# Reshaping a nanobody against a nuclease

The target was a nuclease, an enzyme that cuts nucleic acids. The binder, a 115-residue nanobody, sat against a helical patch on its surface and the neighbouring loops.

Target sequence: MTAPVVAPAFTYRAQVVRWVDGDTVDLRVDLGFYASSEQRCRLLFVDTPERGQPGQHEATAFSTGYAPPGTPVVIRSEKGADKYGRFLVELMSPTADRTVNVALIEAGLAKPYFGGKKES

Starting nanobody: QVQLQESGGGLVQAGGSLRLSCAVSGIDSSDADMYWYRQAPGKQRELVAIIFSSGRIYYADSAKGRFTISRDNTKNTVYLQMDNLKPEDTAVYYCNAGRTSPAYWGQGTQVTVSS

A model of the two together, with the target as the first chain:
Amino acid sequence: MTAPVVAPAFTYRAQVVRWVDGDTVDLRVDLGFYASSEQRCRLLFVDTPERGQPGQHEATAFSTGYAPPGTPVVIRSEKGADKYGRFLVELMSPTADRTVNVALIEAGLAKPYFGGKKES
Amino acid sequence: QVQLQESGGGLVQAGGSLRLSCAVSGIDSSDADMYWYRQAPGKQRELVAIIFSSGRIYYADSAKGRFTISRDNTKNTVYLQMDNLKPEDTAVYYCNAGRTSPAYWGQGTQVTVSS
């Protein structure tokens, strides 16, 4: 093993600005080096109900309760933006033992979304 | 506008019970999602339970089986019944009706569980 063999982590500290809906969140992302970026992010591997469908409000309320505006979180985003310009993230609150991605599914408020079985 | 007042906290021995109340004004609590949070000394605020406007309920793992959230629409009040209390439940407990604003965090009600 030779230096500098450190795998890229694509892990960032962030702060929740607002939840747009159950699987879409505006984050202020700490990029280090005195830089930050406000980004609209989508939760990886989950699909919450669409507008006007049962459960849409509850999924949004759950995500907001999990990590209210102002909450410091940690995100992982290994891919660039999706075709709609949103970054795909896994999001972890410091007070939780699982990501909001998993918590939504476990609460019955989102379906797993697997575009391909090898996606992570 | 919307006002929330927590009450019912106190000192209780381990194994005991308390019922917290969240009196709501300015909105009909049955039309809102209502949340209970807690914050222990030196820790960040954590979600305890939700009662959705639909009546669906969520409990955090730390609360499951011991805490019960409920709503009395005639009194516009939300309750958190806490049973089999443990020292690690010691915290200030907050209720919340908004989905977007931390500015609605009041002073809360202190729960202290002694051995």

All structures and changes in binding described here came from computer prediction, and none was measured in the lab. Residues are numbered sequentially along each chain, without an antibody numbering scheme.

At the centre of the site lay the target helix carrying H57, E58, A61, F62 and G65. The nanobody met it with D33 and Y35 from CDR1, Y37 from the framework, and I50, F52, S54, R56 and Y58 from CDR2. Each candidate was built from the best design so far, the incumbent, and compared with it. Substitutions always refer to the nanobody.

## Y58S

The modelled interface deteriorated sharply with Y58S. In CDR2, the tyrosine had rested against the target's F62 and A107. Serine is probably too short to cover that nonpolar patch, and the candidate could not be placed on the target with confidence.

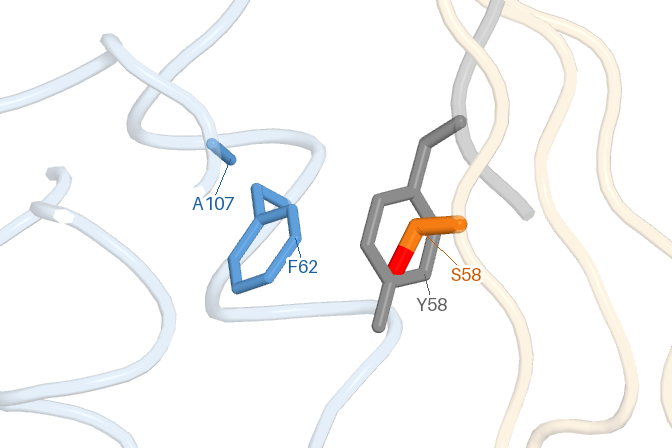
Y58S beside target F62 and A107, with the old side chain in gray, the new one in orange and target residues in blue. In every panel, a dashed line is a polar contact in that particular model; only those that persist from model to model count as bonds in the text.

## S53D

S53D was predicted to weaken binding greatly. This CDR2 serine had only grazed the target's H57, and the aspartate version had no reliable pose. An extra negative charge near the target's E58 may have been unwelcome, though so faint a contact explains little.

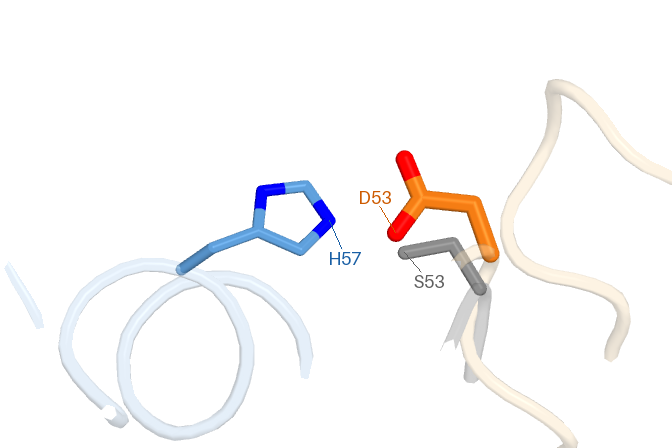
S53D with target H57.

## Y58F

With Y58F, the modelled interface deteriorated, though less than with serine. Phenylalanine kept the ring that had lain against target F62 and A107, yet its placement became uncertain. No hydrogen bond had been seen from the lost hydroxyl, so the contacts leave the reason open. Tyrosine's extra reach or polarity may have mattered.

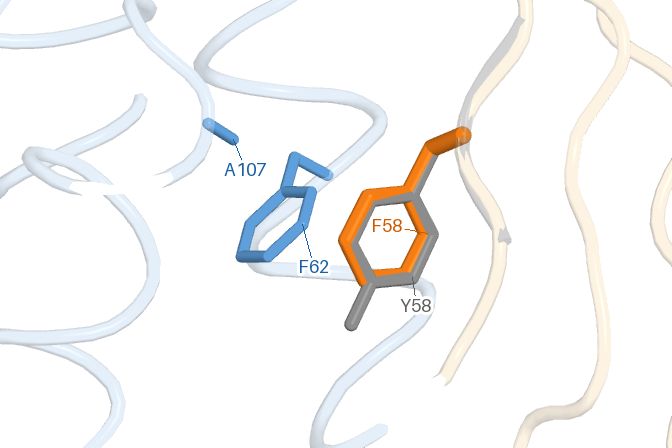
Y58F with target F62 and A107.

## S101E

S101E improved the modelled interface. Neither residue at this CDR3 position touched the target consistently, but nanobody L47 gained contact with target Y66, and nanobody T100 with target P68. The benefit may have been indirect, through a shift in how the loop sat. This candidate became the incumbent.

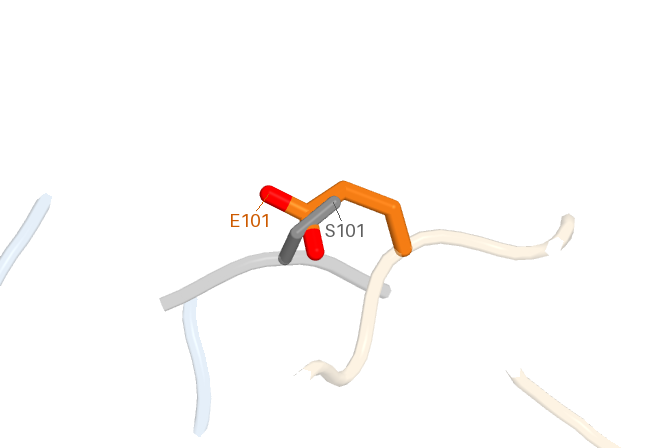
S101E, with no target residue close enough to be drawn.

## D33S and Y58Q

Together, D33S and Y58Q were predicted to weaken binding substantially. D33 had hydrogen-bonded to target H57, while Y58 had covered target F62 and A107. The candidate shortened the first side chain, removed the ring from the second and yielded no dependable pose. Either substitution could have been responsible.

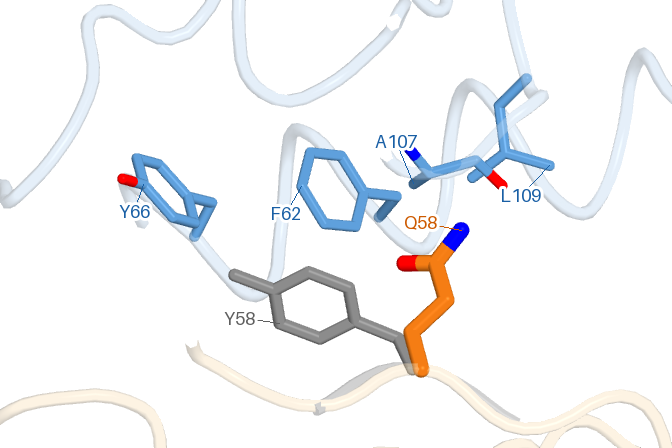
Y58Q laid onto the earlier design's pose, near target F62, Y66, A107 and L109.

## Y58W

Tryptophan at position 58 was predicted to strengthen binding. It kept the tyrosine's contacts with target F62 and A107 and also reached target Y66. Its broader ring system probably covered the patch more fully, while still offering a polar group, which phenylalanine lacks. Y58W joined S101E in the incumbent.

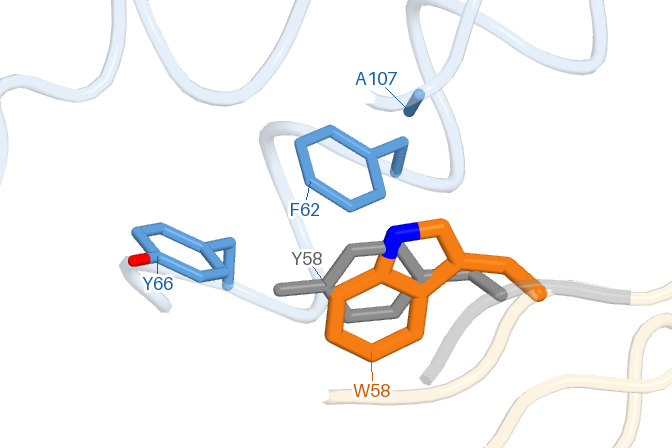
Y58W with target F62, Y66 and A107.

## D33F and S53K

Pairing D33F with S53K made the modelled interface deteriorate badly. Both original residues lay by target H57, the aspartate hydrogen-bonding to it and the serine just brushing it. Phenylalanine cannot make that bond, and lysine adds length and positive charge. With no trustworthy pose, their effects could not be separated.

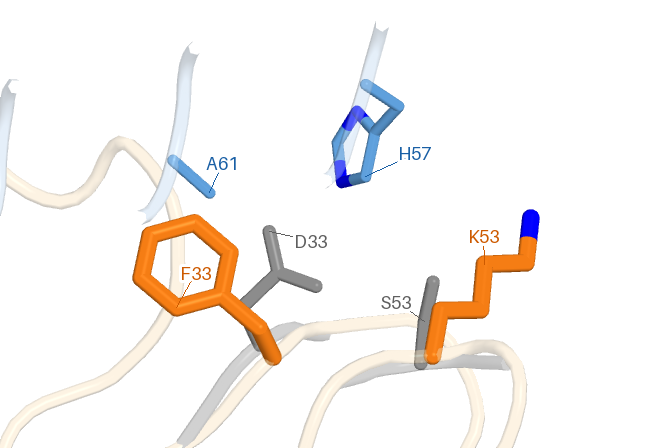
D33F and S53K laid onto the earlier design's pose, near target H57 and A61.

## D33E and R56P

A large predicted weakening of binding followed D33E and R56P. Glutamate kept the charge facing target H57 but lengthened the side chain. In the incumbent, R56 hydrogen-bonded to the backbone of target A107 and G108 and leaned on L109. Proline cannot donate such bonds and also constrains the backbone. The pose was uncertain, and glutamate's own effect remained unknown.

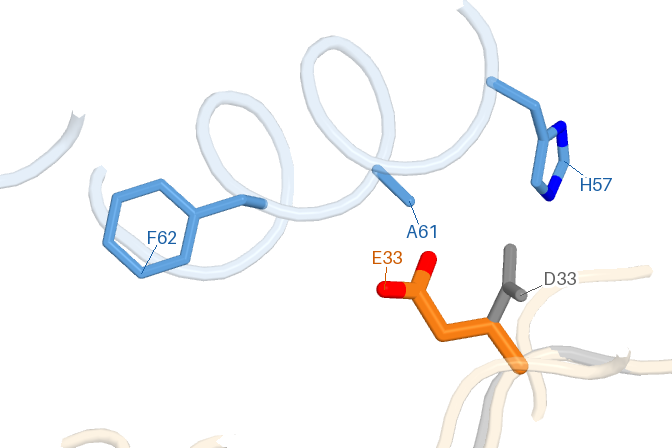
D33E laid onto the earlier design's pose, near target H57, A61 and F62.

## F52W

The modelled interface deteriorated markedly under F52W. The CDR2 phenylalanine had lain across target E58 and A61, right against the helix. No convincing pose emerged for tryptophan, which suggests that this spot had less room for a large ring than position 58 did.

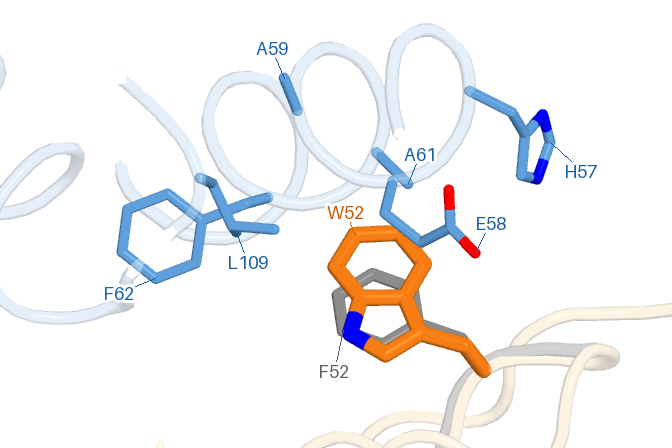
F52W laid onto the earlier design's pose, near target H57, E58, A61 and F62.

## T100A

T100A left predicted binding essentially unchanged. The CDR3 threonine's contact with target P68 disappeared, while nanobody D33 picked up one with target A61. The threonine's contact therefore seemed dispensable, but with no clear gain the incumbent kept T100.

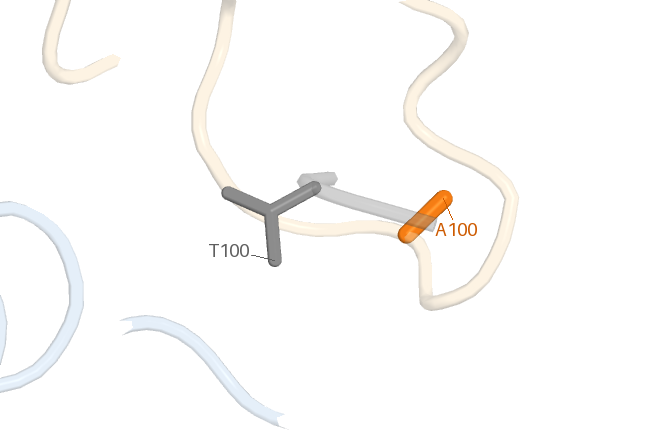
T100A, with the old binder laid onto the new pose and no target residue close enough to be drawn.

## I50V

Trimming I50 to valine was predicted to weaken binding severely. This CDR2 isoleucine had pressed against target F62. Valine is only one carbon smaller, yet the candidate had no well-defined placement, hinting that the fit against that ring depended on exact reach.

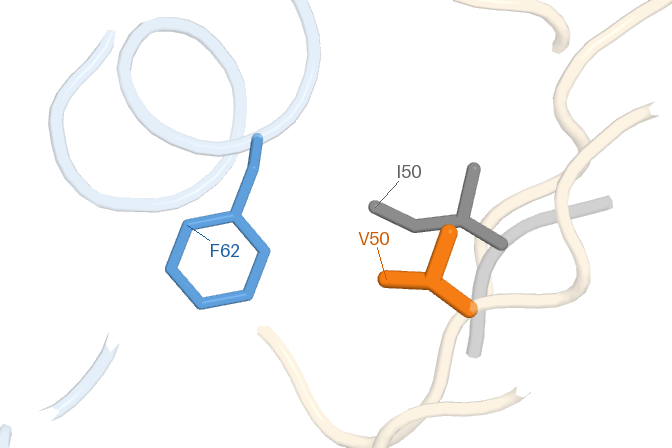
I50V with target F62.

## F52P

F52P caused a steep deterioration of the modelled interface and left the pose in doubt. Proline removed the flat ring that had covered target E58 and A61. It may also have distorted CDR2, which carried several neighbouring contacts.

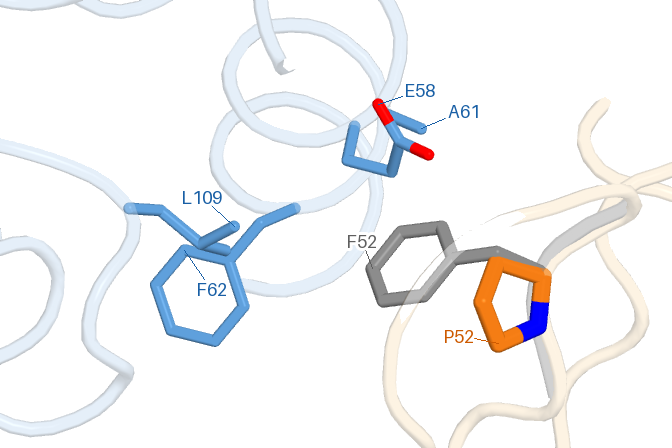
F52P laid onto the earlier design's pose, near target E58, A61, F62 and L109.

## D33W

On its own, D33W was predicted to weaken binding considerably. A small, acidic hydrogen-bond partner for target H57 gave way to a bulky aromatic group, and no credible pose remained. Loss of the bond, crowding against the helix or both could account for this.

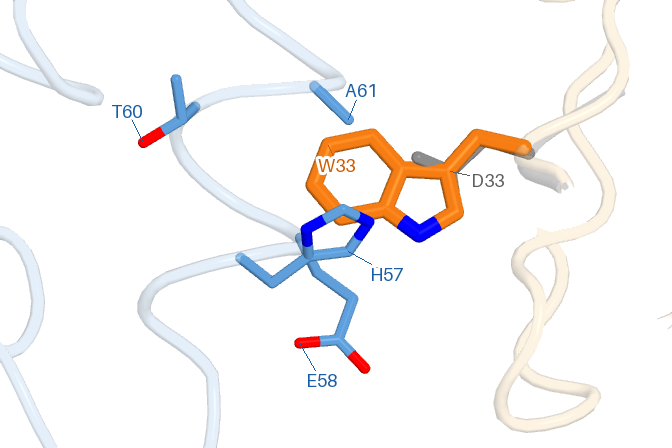
D33W laid onto the earlier design's pose, near target H57, E58, T60 and A61.

## Y35T

The modelled interface deteriorated heavily with Y35T. This CDR1 tyrosine had hydrogen-bonded to the backbone of target A61 and lain over G65, where the lack of a side chain lets a ring approach the helix closely. Threonine has a hydroxyl too, but probably could not reach, and the candidate's placement was unreliable.

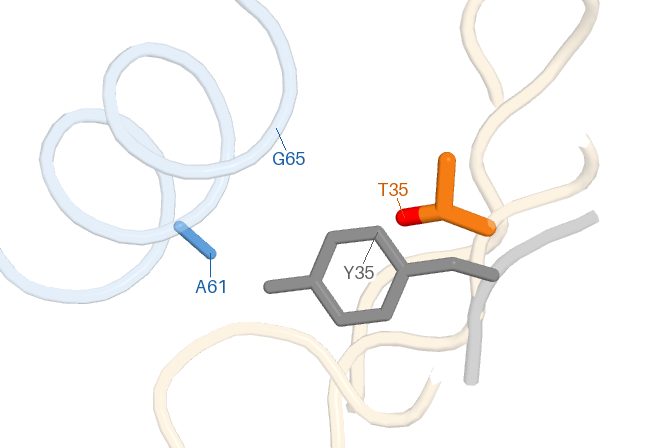
Y35T with target A61 and G65.

## Y35H and F52L

Combining Y35H and F52L was predicted to weaken binding by a wide margin. Histidine is shorter than the tyrosine that had reached target A61 and G65, and leucine lacks the flat face that had met target E58 and A61. The prediction settled on no firm pose, and neither substitution could be singled out.

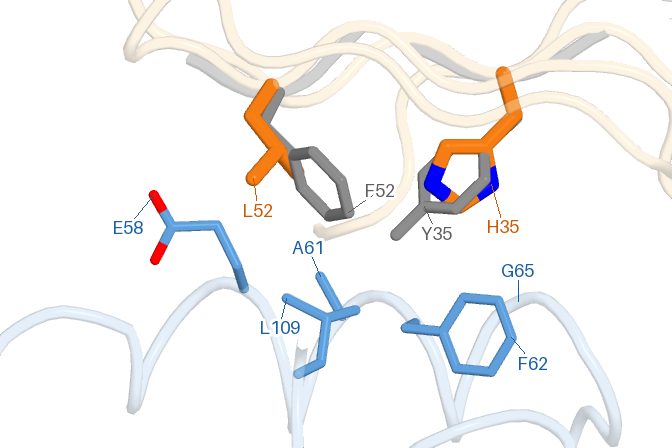
F52L and Y35H laid onto the earlier design's pose, near target E58, A61, F62 and G65.

## I50Y

I50Y also made the modelled interface deteriorate drastically. The isoleucine's contact with target F62 gave way to an unresolved pose. Since both a smaller and a larger residue had fared poorly, this position probably called for a close match in size and shape.

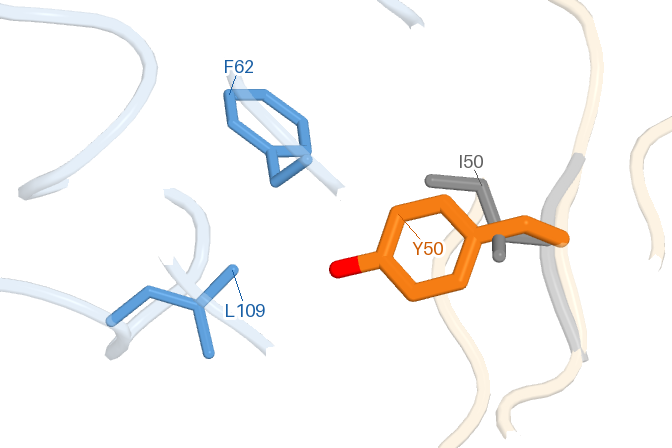
I50Y laid onto the earlier design's pose, near target F62 and L109.

## F52M

Predicted binding weakened greatly with F52M. Here a pose was retained: methionine kept the contacts with target E58 and A61 and added F62. Nanobody D33 gained contact with target A61, and R56 with target E58, but nanobody L47 and W58 both lost target Y66. The contacts do not fully explain so large a drop. A flexible chain may have seated the binder less well than a rigid ring, despite touching more residues.

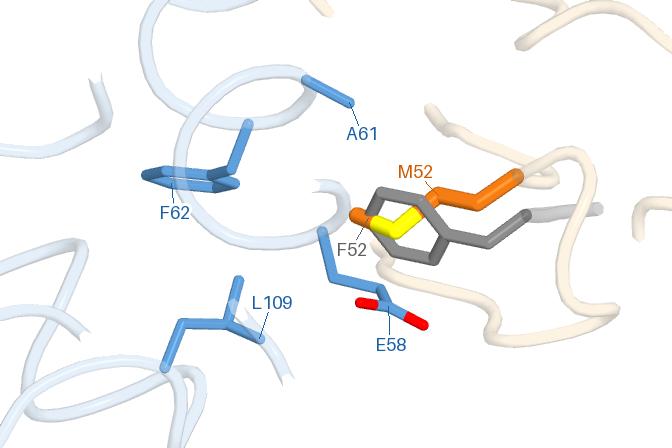
F52M with target E58, A61, F62 and L109.

## D33Q and R56V

D33Q with R56V brought a major deterioration of the modelled interface, with no clear pose. Glutamine removed the charge beside target H57, and valine could not replace arginine's hydrogen bonds to the backbone of target A107 and G108. Both were plausible causes, and neither was tested alone.

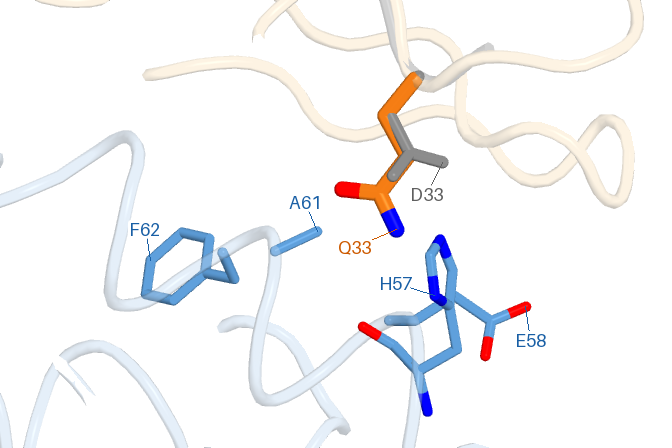
D33Q laid onto the earlier design's pose, near target H57, E58, A61 and F62.

## D28T and G98I

D28T and G98I together were predicted to strengthen binding. Position 28 in CDR1 made no lasting target contact before or after. In CDR3, however, isoleucine reached target T64 and P68, where glycine had made no consistent contact.

Nanobody D33 and Y35 also gained side-by-side contact with target A61, and L47 with target G65. Meanwhile, L47 and W58 lost target Y66, and R56 lost its bond to target G108. Added nonpolar contact from I98 is a reasonable explanation for the gain, but no candidate isolated it from D28T. Both passed into the incumbent.

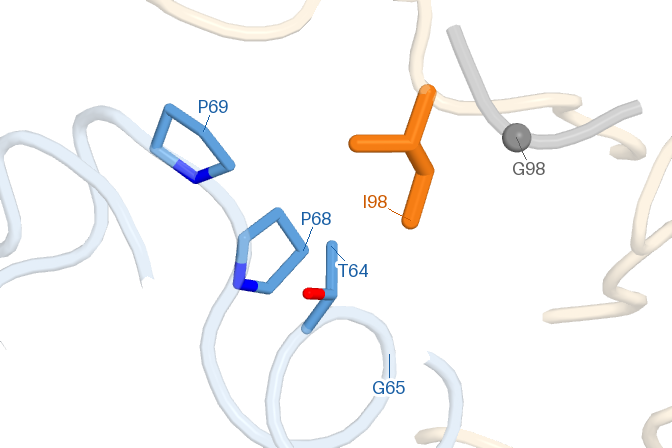
G98I with target T64, G65, P68 and P69.

## The resulting nanobody

The best design overall carried D28T, Y58W, G98I and S101E. Its modelled interface was confidently placed and greatly improved over the start.

Final nanobody: QVQLQESGGGLVQAGGSLRLSCAVSGITSSDADMYWYRQAPGKQRELVAIIFSSGRIWYADSAKGRFTISRDNTKNTVYLQMDNLKPEDTAVYYCNAIRTEPAYWGQGTQVTVSS

In the final model, nanobody E101 formed a salt bridge with target R18 and touched P69, contacts not seen when it was introduced. Nanobody A103 made a backbone hydrogen bond with target P69, and W58 remained against target F62.

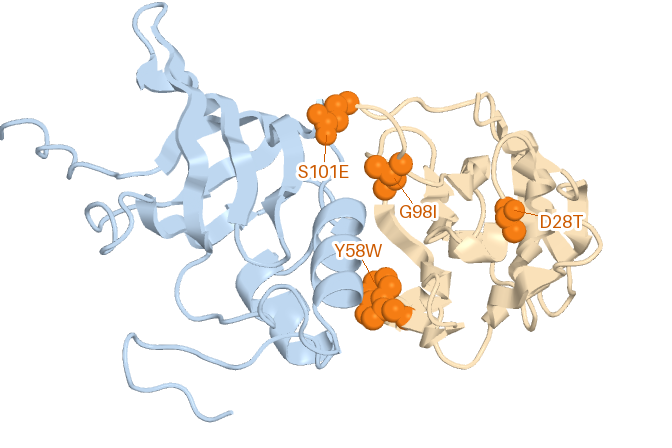
The final complex, with the target in pale blue, the binder in pale orange and side chains that differ from the start as orange spheres.

## What this target wants from a binder

The predictions favored a closely fitted core on the target helix: isoleucine at nanobody position 50 against F62, phenylalanine at 52 over E58 and A61, and tyrosine at 35 reaching A61 and G65. Position 58, also facing target F62, did best with tryptophan.

Around that core, the favored designs kept D33 bonded to target H57 and R56 bonded to the backbone of target A107, although R56 was only ever changed alongside D33. Nanobody Y37, S54 and D61 supplied polar contacts to target G65, E58 and R98, respectively, but were never varied. CDR3 was more accommodating. Glutamate was favored at 101, and isoleucine at 98, beside target T64 and P68, was favored in combination with D28T.

The predictions argued against resizing positions 50 and 52, shortening 35 or 58, putting tryptophan at 33 or placing aspartate at 53. Even substitutions that look conservative, such as I50V and Y58F, were predicted to weaken binding at this site.